# Fitting a nanobody to a bacterial S4 domain protein

Charged and greasy side chains lie side by side at this site, which poses a chemical problem: a binder must cover exposed hydrocarbon without stranding nearby charges away from water. The target is a bacterial RNA-binding S4 domain-containing protein, and the binder is a nanobody (VHH). Every structure and binding effect here is computed, not measured.

Target sequence: MRLDQFLQKTGIVKRRSLAKEICDRGQVEIGGRSAKAAHEVSPKDILKVKFHDRRCTYTVLGIPQGNVKKEDRVKYAQLTSEERFHEE

Starting nanobody: QVQLQESGGGLVQSGGSLRLSCAASRNIRILAFMGWYRQAPGNQRELVASILLDGTIDYVDSVKGRFTISRDIAENTVYLQMNSLNPEDTAVYYCKGIEASPGSAYDYWGKGTQVTVSS

Predicted structure:
């Protein structure tokens, strides 16, 4: 699954277009390197996502096969840390 | 494995209150999701309230302001405080937990507790 689709399907980012934009801006890292929107996500990947007011780290638990019910999002991505900050 | 046991159901008059408990056989910190579901006769089981490991809480619109989910991690128990009950709340209430790890996920269900709200 593409990284931008994964971010949207799991609810990490509300909209697919925004997910693509933050990937293209280098705000999503996998394995310490910026990941493009088309990057294929795998189980055990560690996603570091930079938002304007915080940085969140997720562990990929699994890859959705279709639409994801809100209650099932925890099966695919687990928030492992959150660091809030002022924009710098 | 995790075993979940609901309690606190019963018969109550409209406008009344009940508190449901869901006791887990293991540390609930291993559950990324815990939630209350309900199923009335002839209907699908529906999510009522949920709490995530990080403390995020969600409710279905029909119970907002009337129901409160909470947990006691030390007692391995999740609660549903139900206030201002009406006959439409009549259902079997189920507790659910989700344990998830890379490459696997497990759903755990309680056996349910009946809530009946009379007019």
């Amino acid at each position: 699954m593409r990284l931008d689709q994964f971010l949207q399907k799991t609810g990490i980012v509300k909209r697919r277009s925004l997910a693509k934009e933050i990937c293209d801006r280098g705000q999503v890292e996998i394995g310490g390197r910026s990941a493009k929107a088309a990057h294929e996500v795998s189980p055990k990947d560690i996603l570091k996502v930079k938002f304007h007011d915080r940085r969140c780290t997720y562990t990929v638990l699994g890859i959705p096969q279709g639409n994801v019910k809100k209650e099932d999002r925890v099966k695919y991505a687990q928030l492992t840390s959150e660091e809030r900050f002022h924009e710098e | 494995q995790v075993q979940l046991q609901e309690s606190g159901g019963g018969l109550v008059q409209s406008g009344g209150s009940l508190r449901l408990s869901c006791a887990a056989s293991r540390n609930i910190r291993i559950l990324a999701f815990m939630g209350w579901y309900r199923q009335a006769p002839g209907n699908q089981r529906e999510l009522v309230a949920s709490i995530l490991l990080d403390g995020t809480i969600d409710y279905v619109d029909s119970v907002k302001g009337r129901f409160t989910i909470s947990r006691d991690i030390a007692e391995n128990t999740v609660y549903l405080q139900m206030n201002s009950l009406n006959p439409e709340d009549t259902a079997v209430y189920y507790c659910k937990g989700i344990e998830a790890s890379p490459g696997s996920a497990y759903d755990y269900w309680g056996k349910g507790t009946q809530v009946t709200v009379s007019s």

Numbering runs sequentially along each chain, not by an antibody scheme. Each design makes one change to the template, meaning the best nanobody so far.

## CDR3 and CDR1 across the site

Might P102D make the nanobody a weaker binder?

Prediction: Yes, much weaker. In CDR3, P102 rests against target K44 and L61; with aspartate, no reliable bound arrangement emerges. Despite the nearby lysine, this spot probably favors hydrocarbon over a carboxylate that must shed water.

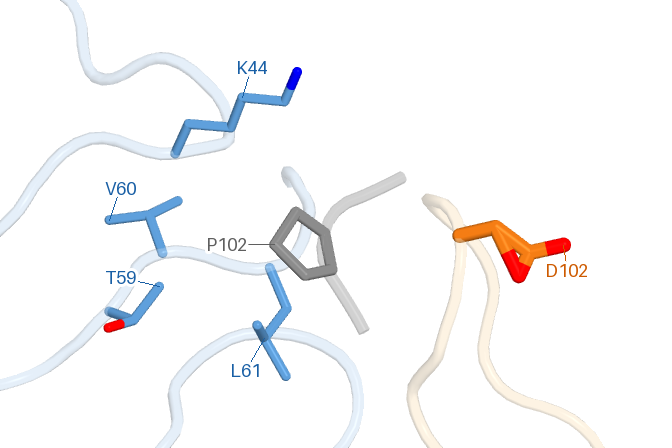
P102D overlaid on the template's pose near target K44, T59, V60 and L61, with the old side chain gray, the new one orange and target residues blue. These views use one predicted model apiece and draw its polar contacts as dashes; the text counts only contacts that most of the models share.

What is the best estimate for F33N: does it strengthen, weaken or preserve binding?

Prediction: It weakens binding greatly, by this estimate. The ring of F33, in CDR1, lies against E71 and V74 on the target's helix. Asparagine leaves the complex uncertain, probably because a small amide cannot replace that broad nonpolar face.

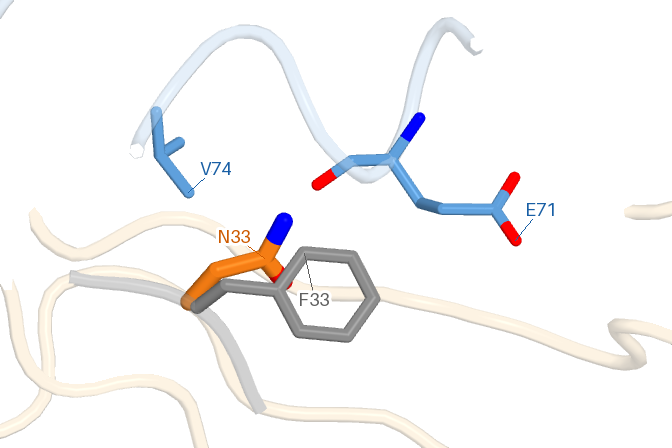
F33N overlaid on the template's pose, with target E71 and V74.

Relative to the template, would P102I be expected to raise or lower binding?

Prediction: Raise it, most likely. Isoleucine keeps proline's contacts with target K44 and L61 and also reaches T59 on a strand. Given the aspartate result, the likely benefit is extra nonpolar coverage. This design becomes the template.

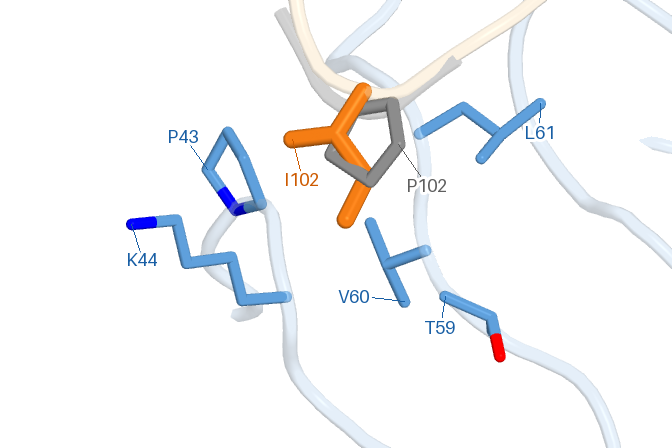
P102I among target P43, K44, T59, V60 and L61.

## CDR3 beside target K75

Is the nanobody improved by I98T?

Prediction: It appears not; binding worsens sharply. Nanobody I98 nestles against target V74 and K75, while the threonine design has no dependable placement. Threonine is also branched, but it is smaller and brings a hydroxyl to a spot that seems to need hydrocarbon.

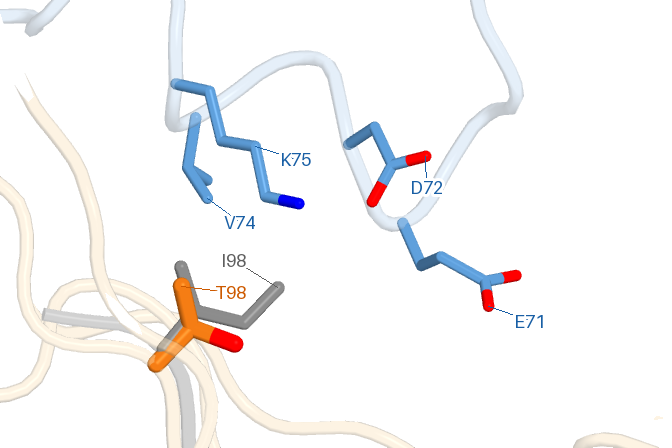
I98T overlaid on the template's pose, with target E71, D72, V74 and K75.

Does A105Q raise binding?

Prediction: It doesn't; it lowers it greatly. Nanobody A105 touches target K75. Glutamine keeps that contact and adds a hydrogen bond to the K75 backbone, but the nanobody shifts on the target. Accommodating the longer side chain may cost more than the bond returns.

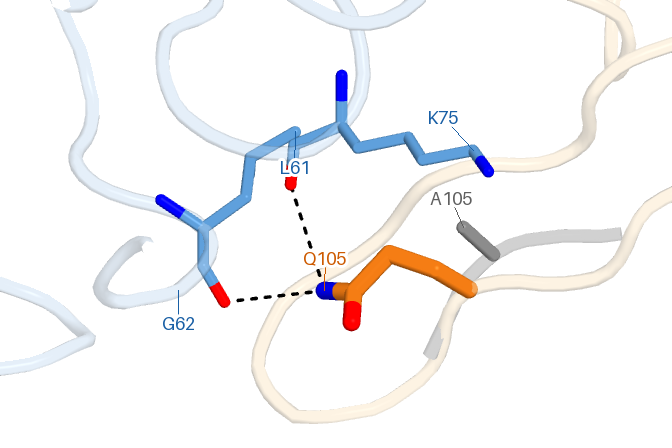
A105Q with target L61, G62 and K75.

Does D107Y confer improved recognition of the target?

Prediction: No, recognition becomes far worse. Nanobody D107 forms a salt bridge with target K75, and with tyrosine the model finds no convincing complex. Losing the charge is a likely cause, though the bulky ring may contribute.

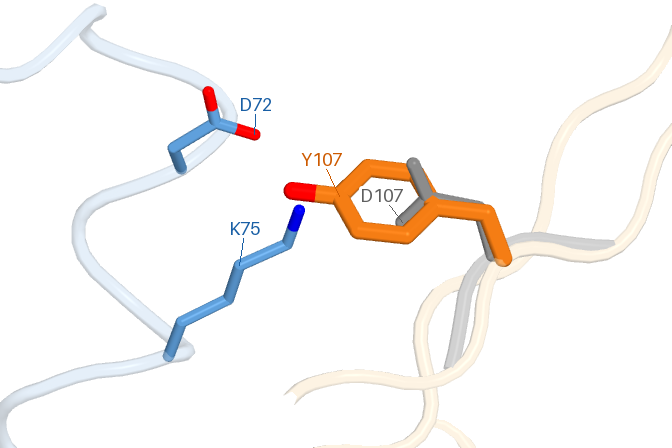
D107Y overlaid on the template's pose, with target D72 and K75.

Might D107E make this a weaker binder?

Prediction: Yes, a weaker binder. Glutamate retains the salt bridge and leans against target K75, but its charge sits near the like charge of target D72. Elsewhere, nanobody L47 gains contact with target E71, while framework Y37 loses its hydrogen bond to E71. Charge alone seems insufficient; reach probably matters too.

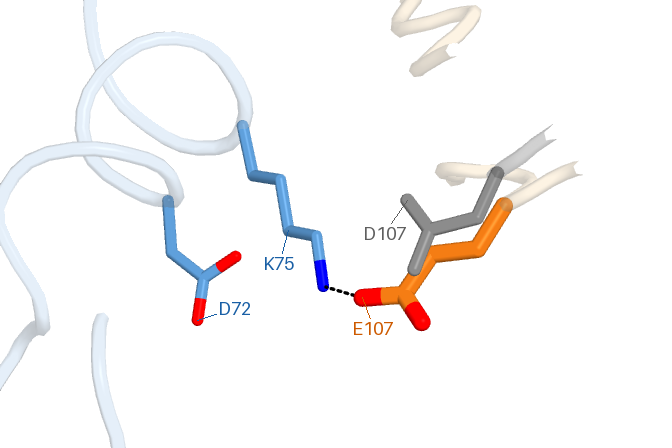
D107E with target D72 and K75.

Would A100P strengthen, weaken or preserve binding?

Prediction: Weaken it, by this estimate. Nanobody A100 only grazes target L61, V74 and K75. Proline settles against L61, but nanobody I102 loses its contacts with target T59 and L61. The rigid ring may reshape CDR3 at its neighbor's expense.

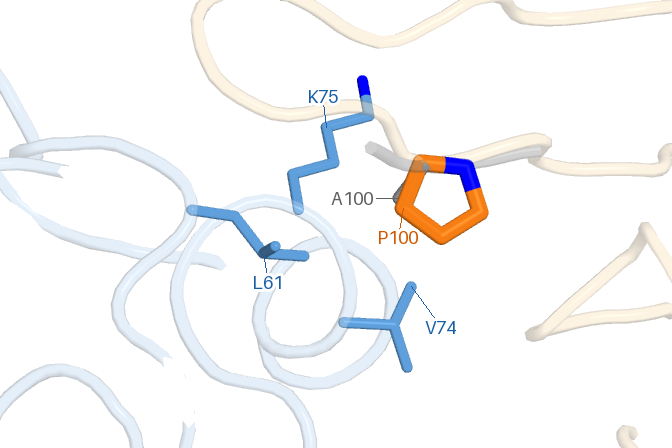
A100P with target L61, V74 and K75.

## The backbone at target L61

Should G103V raise or lower binding relative to the template?

Prediction: Lower it, most likely by a wide margin. G103, in CDR3, makes a backbone-to-backbone hydrogen bond with target L61. With valine, the binding mode is unresolved. Glycine permits close approaches and backbone angles that a branched residue may prevent.

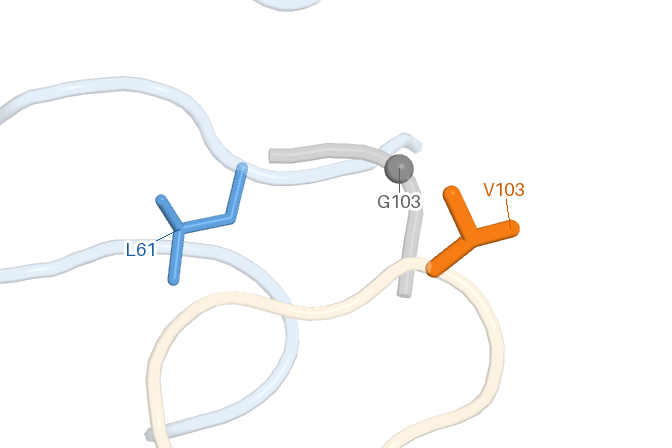
G103V overlaid on the template's pose beside target L61.

Is the nanobody improved by G103T?

Prediction: It appears not; binding is much worse. Threonine likewise yields no trustworthy complex in which to look for the bond to target L61. Since polar and nonpolar branches fare alike, the obstacle is probably shape or backbone freedom.

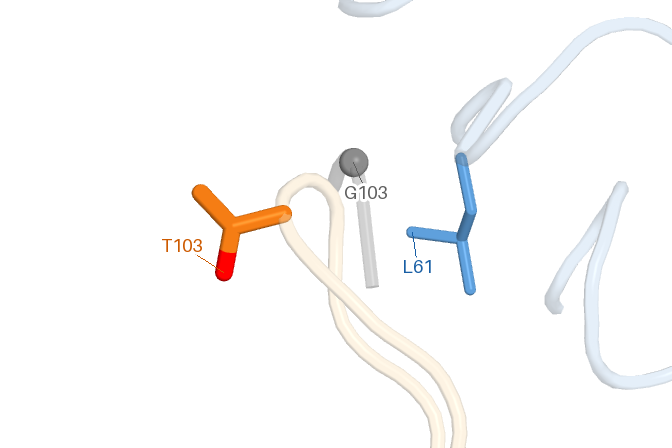
G103T beside target L61.

## CDR2 and CDR1 around target V74

Does L52Y raise binding?

Prediction: It does. In CDR2, L52 hardly reaches target V74, whereas tyrosine sits against it. Nanobody F33 loses its own V74 contact, but the larger ring plausibly covers this part of the helix well enough to outweigh that. The template now carries Y52 and I102.

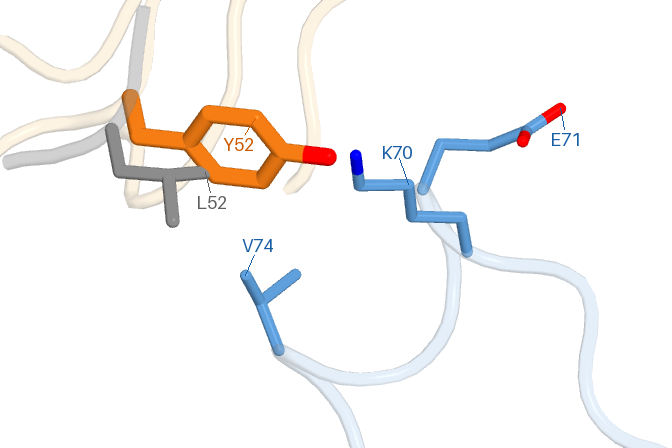
L52Y with target K70, E71 and V74.

Does Y52N improve recognition of the target?

Prediction: No, recognition falls steeply. Asparagine replaces the ring that covers target V74, and no credible docking remains. Both leucine and tyrosine fare better, suggesting that this position needs a sizeable hydrophobic surface.

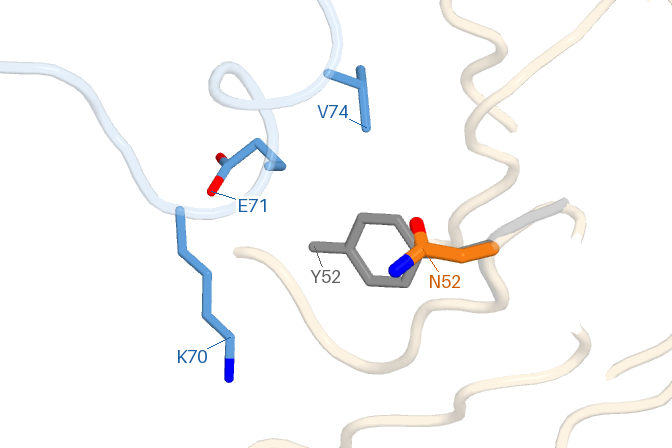
Y52N overlaid on the template's pose, with target K70, E71 and V74.

Might A32K make the nanobody a weaker binder?

Prediction: Not weaker; stronger, in fact. A32, in CDR1, touches target V74. Lysine keeps that contact and adds a hydrogen bond to target Q78. Its hydrocarbon stem and polar tip probably suit these unlike neighbors. K32 joins the template.

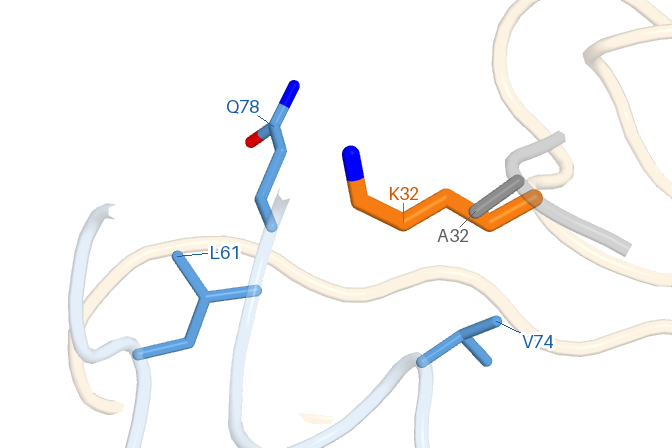
A32K with target L61, V74 and Q78.

## Side chains facing the target's helix

Does D58E strengthen, weaken or preserve binding?

Prediction: It roughly preserves it, by this estimate. D58, in CDR2, forms a salt bridge with target K70. Glutamate keeps the bridge and also lies along the lysine, whose flexibility may accommodate either length. With no clear gain, the template keeps D58.

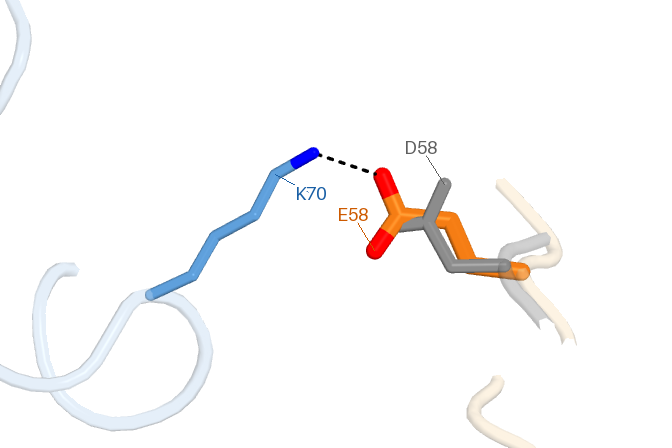
D58E beside target K70.

Would I98V be expected to raise or lower binding?

Prediction: Lower it, most likely. Valine touches target V74 and K75 just as isoleucine does, so the contacts alone do not explain the drop. Being a carbon shorter, it may fill the space less snugly, which would fit the larger loss with the small, polar threonine.

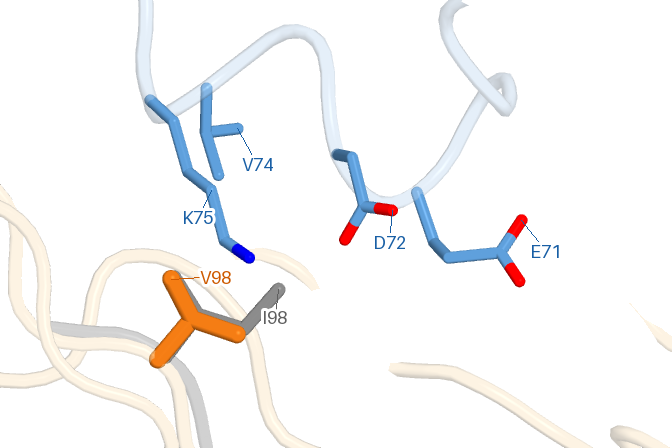
I98V with target E71, D72, V74 and K75.

Is the nanobody improved by D58I?

Prediction: It appears not; binding worsens considerably. The salt bridge to target K70 disappears, and isoleucine finds no lasting partner. The nanobody moves, and its Y52 loses contact with target E71. Together with the glutamate result, this suggests that a negative charge here helps hold the nanobody in place.

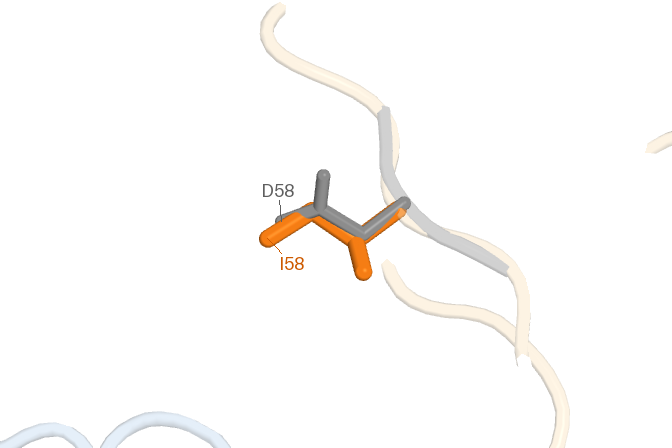
D58I, with the template overlaid on the new pose and no target residue near enough to draw.

## The whole interface

The best design carries A32K, L52Y and P102I. It is predicted to bind far better than the starting nanobody, and its interface is modelled with confidence.

Final nanobody: QVQLQESGGGLVQSGGSLRLSCAASRNIRILKFMGWYRQAPGNQRELVASIYLDGTIDYVDSVKGRFTISRDIAENTVYLQMNSLNPEDTAVYYCKGIEASIGSAYDYWGKGTQVTVSS

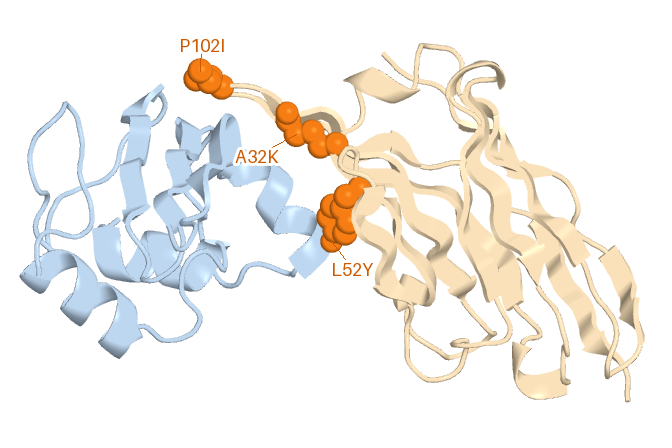
The final complex, with the target pale blue, the nanobody pale orange and the side chains that differ from the start as orange spheres.

## What this target wants

The predictions favor hydrophobic cover over the target's helix. Nanobody F33 meets target E71, Y52 spans E71 and V74, and I98 sits against V74 and K75. Nanobody K32 also touches V74 while hydrogen bonding to target Q78, and framework Y37 hydrogen bonds to E71.

They also favor acids opposite the target's helical lysines. Aspartate or glutamate serves at nanobody position 58, facing K70. At position 107, facing K75, the shorter aspartate is preferred, even though it too lies near target D72.

Elsewhere in CDR3, the preference is for isoleucine at 102, against target K44 and T59, glycine at 103 for the backbone bond to target L61, and alanines at 100 and 105.

By these predictions, the nanobody should avoid small polar or acidic replacements at its hydrophobic contacts, a shorter side chain at 98, the loss of either acid, proline at 100, branching at 103 and glutamine at 105. An added contact seems to help only when the surrounding fit survives.